Engineer: The target is a corrinoid adenosyltransferase from Deferribacterales, possibly just one domain of it, and the binder is an 84-residue minibinder.

Target sequence: MSVTTKGGDKGKTSLYSGQRVSKDDIRIETVGTGDELVSNLGELKFFVPDYKGTIDRVQKNLFVVNAHCADMDGGRYDVAEEETDFLESFIKEGEKRLDLKGFILPSENRSAAKADVCRTVCRRFERRLISLSACANVSPAVLKYINRLSDFLYIMARLVGKEND

Starting binder: MRATLTFADTGNELIVYEDENGELVPDEDSLADFDRLDAYFAQAALFANPEEVTIELDDGSEPTPEEAEEIADAAGFAGLARLL

This is the structural model for those sequences.
């Protein structure tokens, strides 16, 4: 079993598995991180039921992002600009409610902690997307959406951290 | 209620029906016909390209927009997500 292939060196490792049809490790890791984020958001919904509809919408967009990443030919699936606009509106409204002039403490309850976990997974997902973009077509709309999603989760964590659970 | 979702891009069919508790659940045999890549594309179509998904109710009626959304949510969250 050889781990070295001459025709497969674009995927370098073909990935030490010895399989010619082995998928791009970066692509698999990226999609898996997106799936992980969807699952963490699923758990978050139990802690913050008032935001269930908003989180459902985010999860639906993450299904689209994951399909975008899985699409080796590119271009079939992309995130609509209105979905990023939705995140930006949520952030703006949350900033008004939080009075960000005051010091904001780290997550102090389970709801805020869970939202912060989602945020850190989202930040890892963004880094995987950037890595993927070096070797595949990753839409600027997807990158923008995921960047804003981490800000959205930051605001949500603070909103729910100030509320009684 | 029983609905069949047909995904034009992949050719897959997924059946969703109301169980004895009133919950919309996927038919396991139809779900098992998806490979993982098709599941990603089907899930994206449900929420981003609905014109590529046909939803047919068993009684021949067209679903209301609310029914269609409920069926798509069950197909995506309760069904296709299990394959990912």
């Amino acid at each position: 079993m050889s781990v070295t292939t001459k025709g497969g060196d674009k995927g370098k490792t073909s990935l030490y598995s010895g399989q010619r049809v082995s998928k791009d490790d970066i692509r698999i890791e990226t999609v898996g991180t997106g799936d992980e984020l969807v699952s963490n958001l699923g758990e978050l919904k139990f802690f913050v039921p008032d935001y269930k509809g908003t989180i459902d919408r985010v999860q639906k967009n993450l299904f689209v992002v994951n399909a975008h990443c899985a699409d080796m030919d590119g271009g079939r699936y992309d995130v609509a600009e209105e979905e990023t606009d939705f995140l930006e509106s949520f952030i703006k409204e949350g900033e008004k409610r939080l009075d960000l002039k005051g010091f904001i403490l780290p997550s102090e309850n389970r709801s805020a902690a869970k939202a912060d976990v989602c945020r850190t997974v989202c930040r890892r997902f963004e880094r995987r997307l950037i890595s993927l973009s070096a070797c595949a077509n990753v839409s600027p709309a997807v990158l923008k959406y995921i960047n804003r999603l981490s800000d959205f989760l930051y605001i949500m964590a603070r909103l729910v951290g100030k509320e009684n659970d | 209620m029983r609905a069949t979702l047909t995904f034009a891009d992949t050719g897959n069919e997924l059946i969703v029906y109301e169980d004895e508790n009133g919950e919309l659940v996927p038919d396991e045999d139809s779900l098992a016909d998806f490979d993982r890549l098709d599941a990603y594309f089907a899930q994206a179509a449900l929420f981003a390209n609905p014109e590529e998904v046909t939803i047919e109710l068993d009684d021949g009626s067209e679903p209301t927009p609310e029914e269609a959304e409920e069926i798509a949510d069950a197909a995506g969250f309760a069904g296709l997500a299990r394959l990912l």

Where do they meet?

Analyst: At a mostly helical site, where the target's Phe63, Val64, Ala67 and Tyr77 offer nonpolar surface alongside its charged Asp35, Lys60 and Arg76. The binder mainly uses helices 2 and 3. Every structure and outcome here is a computed prediction, not a laboratory measurement.

Engineer: My colleague thinks E69R binds more poorly than the starting design, our first parent. Is that true?

Analyst: Yes, predicted binding is weaker. Glu69, on binder helix 3, only grazes target Lys60, and arginine finds no lasting partner. A positive charge near that lysine is probably unwelcome.

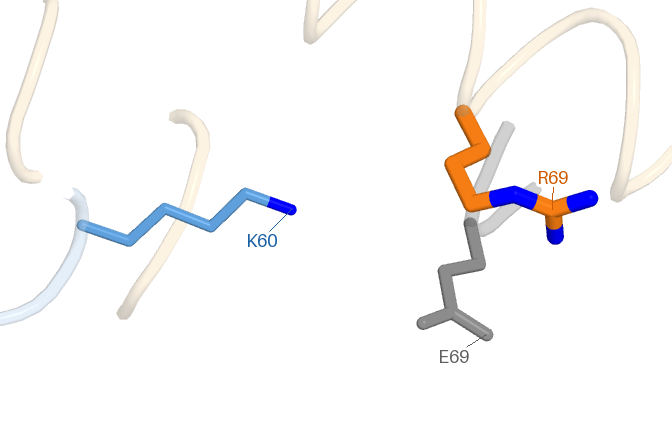
E69R near target Lys60, with the old side chain gray, the new one orange and target residues blue. Here and below, any dashes link polar atoms that lie close in one sampled model; the description keeps to bonds found in a majority of the models.

Engineer: Is A78K affinity-enhancing, affinity-reducing or neutral?

Analyst: About neutral in the prediction, so the parent stays. Neither alanine nor lysine at this helix 3 position engages the target steadily.

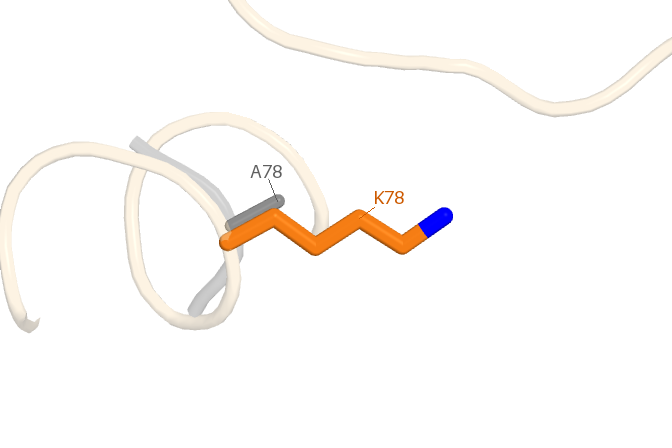
A78K, with no target residue close enough to draw.

Engineer: What does F47L do to complex formation?

Analyst: It is predicted to be strongly disfavoured. Phe47, on binder helix 2, rests against target Lys60 and Phe63, while the leucine variant cannot be placed reliably. The broad ring may help seat the binder.

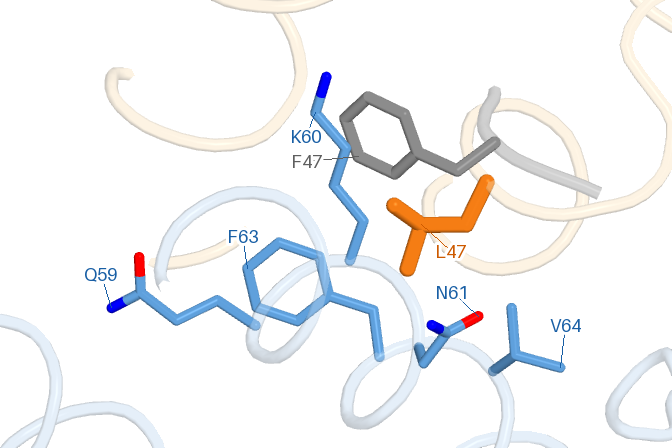
F47L laid onto the parent's pose, near target Lys60, Phe63 and Val64.

Engineer: Does Q43L strengthen or weaken the complex?

Analyst: It greatly strengthens the modelled complex, and this variant becomes the parent. Both side chains reach from helix 2 to target Phe63, but leucine presumably suits the ring better than a polar amide does. Binder Ala81 and Leu84 now meet that ring too, and binder Phe41 trades target Arg76 for Ala67.

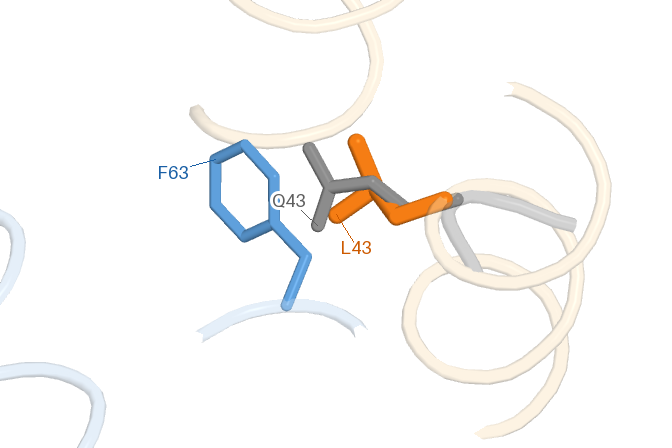
Q43L beside target Phe63.

Engineer: Does F47V hurt binding?

Analyst: Yes, predicted binding suffers badly. Valine keeps target Lys60 and reaches Val64 but gives up Phe63. Binder Phe77 also loses target Gln59, and gains elsewhere do not compensate. Together with the leucine round, this suggests position 47 needs more than hydrophobicity, probably an aromatic ring.

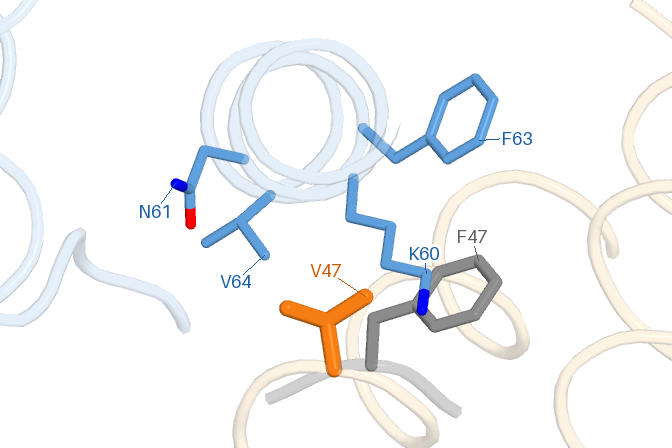
F47V with target Lys60, Phe63 and Val64.

Engineer: My colleague expects N49G to bind more poorly than the parent. Do you agree?

Analyst: No, computed binding is comparable, and the parent stays. The binder's loop residue Asn49 only brushes target Arg76 and Tyr77, so glycine seems to forfeit little.

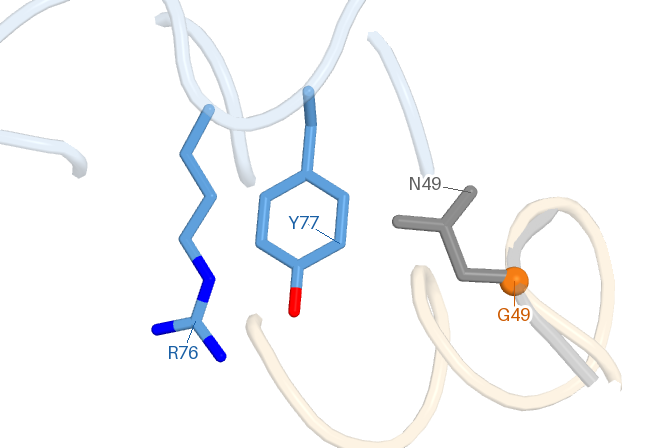
N49G near target Arg76 and Tyr77.

Engineer: How would you categorise Y40R?

Analyst: As strongly enhancing predicted affinity, so it joins Q43L in the parent. Tyr40, on binder helix 2, lies against target Val31, Asp35 and Asn66, hydrogen-bonding to the aspartate. Arginine instead forms a salt bridge with Asp35 and leans on target Ala67, while binder Asn49 settles against target Tyr77. The charge pairing likely drives the gain.

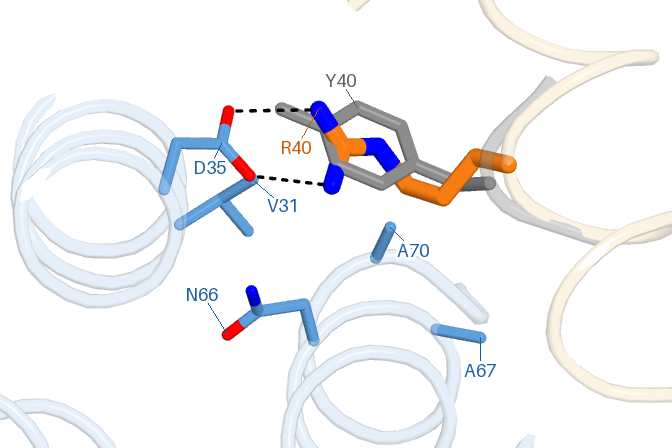
Y40R with target Val31, Asp35, Asn66 and Ala67.

Engineer: What is your forecast for complex formation with A45Y?

Analyst: It is predicted to be disfavoured. On helix 2, tyrosine skims target Tyr77 just as alanine does. Meanwhile binder Asp9 loses its salt bridge to target Arg76, and binder Asn49 leaves Tyr77. The added bulk may disturb these neighbours.

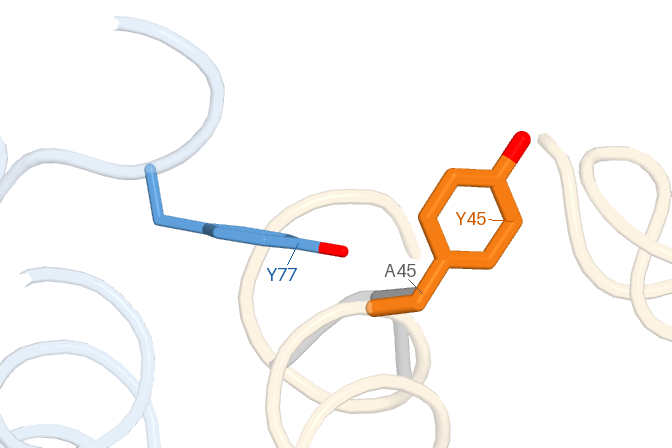
A45Y beside target Tyr77.

Engineer: Is the complex stronger or weaker with F41A?

Analyst: Weaker, as modelled. Phe41, on binder helix 2, spans target Ala67, Ala70, Asp71 and Tyr77. Alanine hardly reaches Tyr77, probably leaving that patch uncovered.

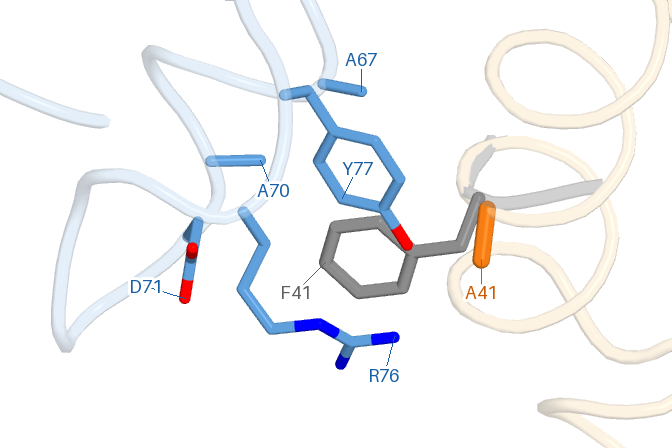
F41A with target Ala67, Ala70, Asp71 and Tyr77.

Engineer: Does G79L harm binding?

Analyst: Yes, severely, in the prediction. Neither residue at this helix 3 position holds onto the target, yet the salt bridges from binder Asp9 and Asp73 to target Arg76 and Lys60 disappear. Binder Leu80 and Leu83 now meet target Phe63, so replacing glycine may rearrange the helix.

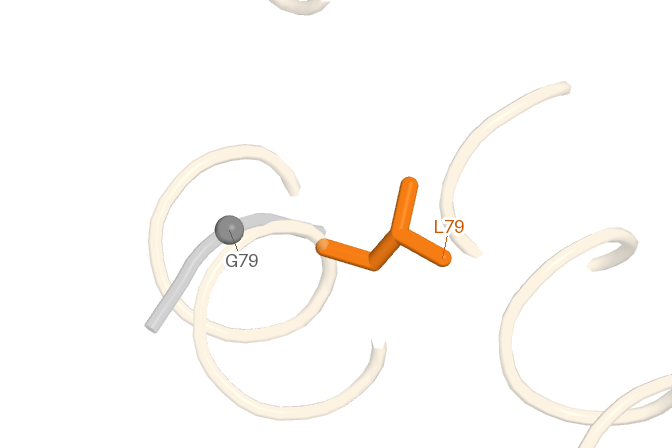
G79L, with the parent laid onto the new pose and no target residue near enough to draw.

Engineer: My colleague suspects L84Y binds less well than the parent. Your opinion?

Analyst: The prediction agrees, by a wide margin. Leu84, at the binder's tail, touches target Phe63, whereas tyrosine lies against target Asp35. Giving up nonpolar contact with the ring is a plausible cost.

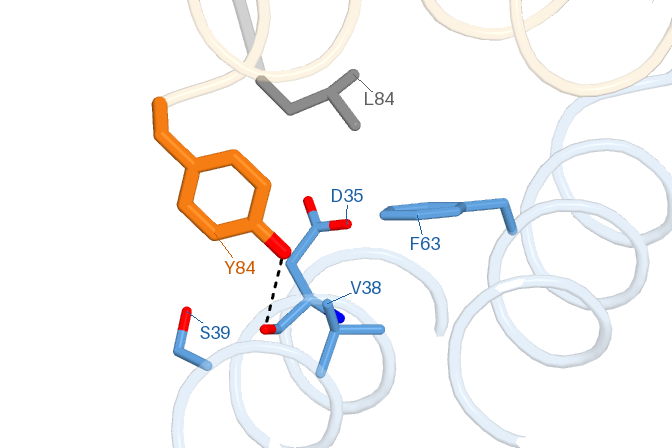
L84Y near target Asp35 and Phe63, with the parent laid onto the new pose.

Engineer: Does F77I count as enhancing, reducing or neutral for affinity?

Analyst: It reduces predicted affinity. Phe77, on binder helix 3, stretches across target Asp56, Gln59, Lys60 and Phe63. The shorter, branched isoleucine retains only Phe63.

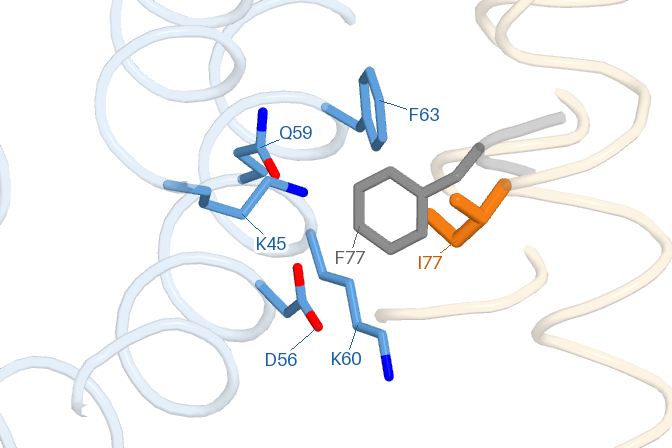
F77I with target Asp56, Gln59, Lys60 and Phe63.

Engineer: How should F77A affect complex formation?

Analyst: It is expected to be heavily disfavoured. Alanine keeps none of the ring's contacts, which suggests that covering this patch matters.

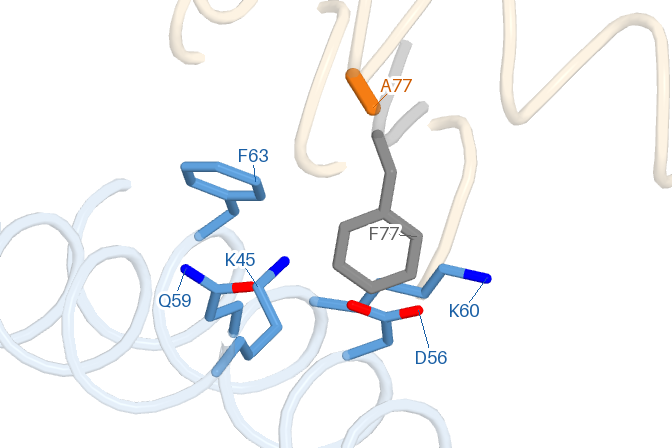
F77A with target Asp56, Gln59, Lys60 and Phe63.

Engineer: Does F77M tighten or loosen the complex?

Analyst: It loosens the computed complex. Methionine keeps target Gln59, Lys60 and Phe63 but misses Asp56. Like isoleucine, it appears to be only a partial substitute for a flat, rigid ring.

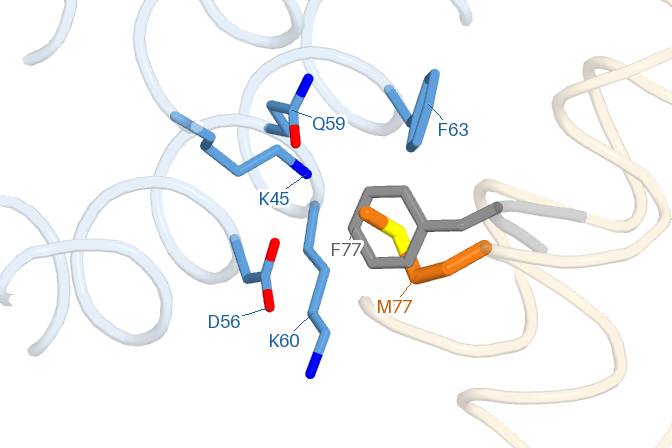
F77M with target Asp56, Gln59, Lys60 and Phe63.

Engineer: Does binding suffer with D73G?

Analyst: Yes, it is predicted to. Asp73, on binder helix 3, forms a salt bridge with target Lys60 that glycine cannot make. Glycine may also destabilise the helix.

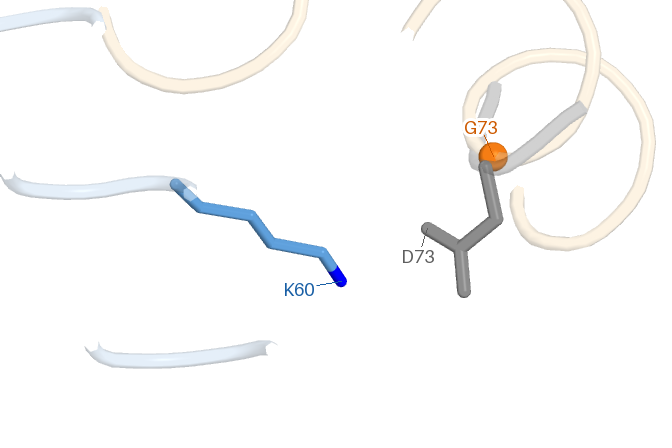
D73G beside target Lys60.

Engineer: Is A48V a poorer binder than the parent, as my colleague believes?

Analyst: Yes, according to the prediction. Both residues meet target Val64 from helix 2, but binder Asn49 and Leu84 lose target Tyr77 and Phe63, respectively. Valine's extra bulk may upset a close fit.

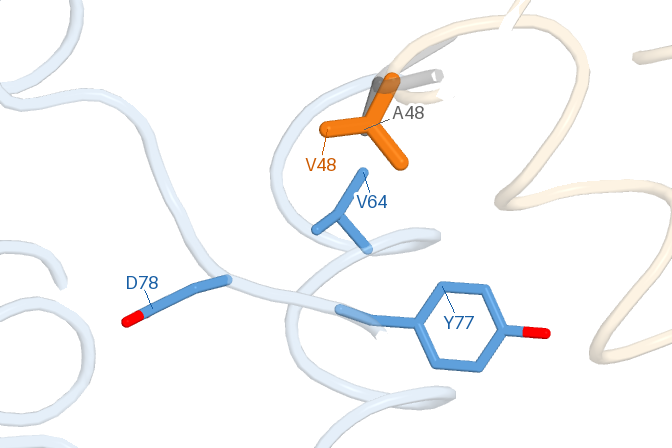
A48V with target Val64, Tyr77 and Asp78.

Engineer: Which affinity category fits A44Q?

Analyst: Sharply reducing, as modelled. Ala44, on binder helix 2, sits against target Tyr77, while glutamine makes no stable contact. The binder shifts, and its Asp9, Ala48 and Asn49 lose their respective links to target Arg76, Val64 and Tyr77. There is probably too little room for a long polar side chain.

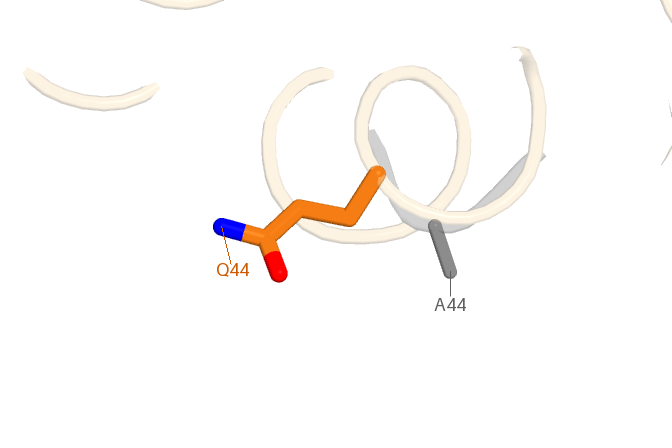
A44Q, with the parent laid onto the new pose and no target residue within drawing range.

Engineer: Which design comes out best overall?

Analyst: The one carrying Q43L/Y40R. Its predicted binding is far better than the starting design's, and its interface is modelled with confidence.

Final binder: MRATLTFADTGNELIVYEDENGELVPDEDSLADFDRLDARFALAALFANPEEVTIELDDGSEPTPEEAEEIADAAGFAGLARLL

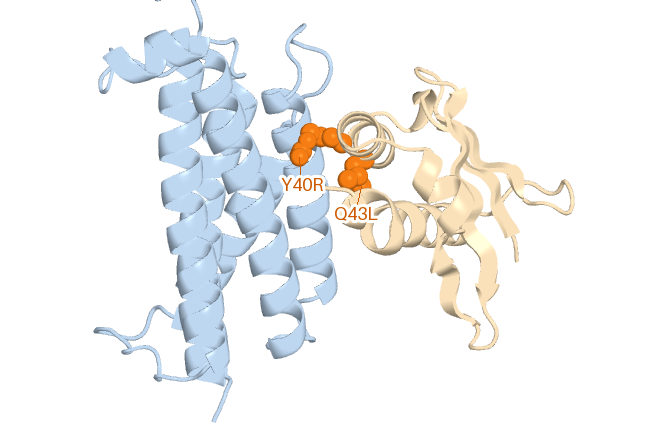
The final complex, with the target pale blue, the binder pale orange and the Q43L/Y40R side chains as orange spheres.

Engineer: So what does this target want from a binder?

Analyst: The predictions favour nonpolar cover around target Phe63, supplied by binder Leu43, Phe47, Phe77 and Leu84. At binder positions 47 and 77, phenylalanine beats every replacement tried. Binder Phe41 covers the neighbouring patch, from target Ala67 to Tyr77.

They also favour complementary charges around that core: binder Arg40 with target Asp35, and binder Asp73 with target Lys60. Binder Arg36 also pairs with Asp35, and binder Asp9 and Glu52 with target Arg76, though no round tests those residues directly.

Finally, they favour keeping binder Ala44, Ala45, Ala48 and Gly79 small. They argue against adding bulk there, trimming the binder's interface phenylalanines, swapping its Leu84 for tyrosine, or placing a positive charge near target Lys60.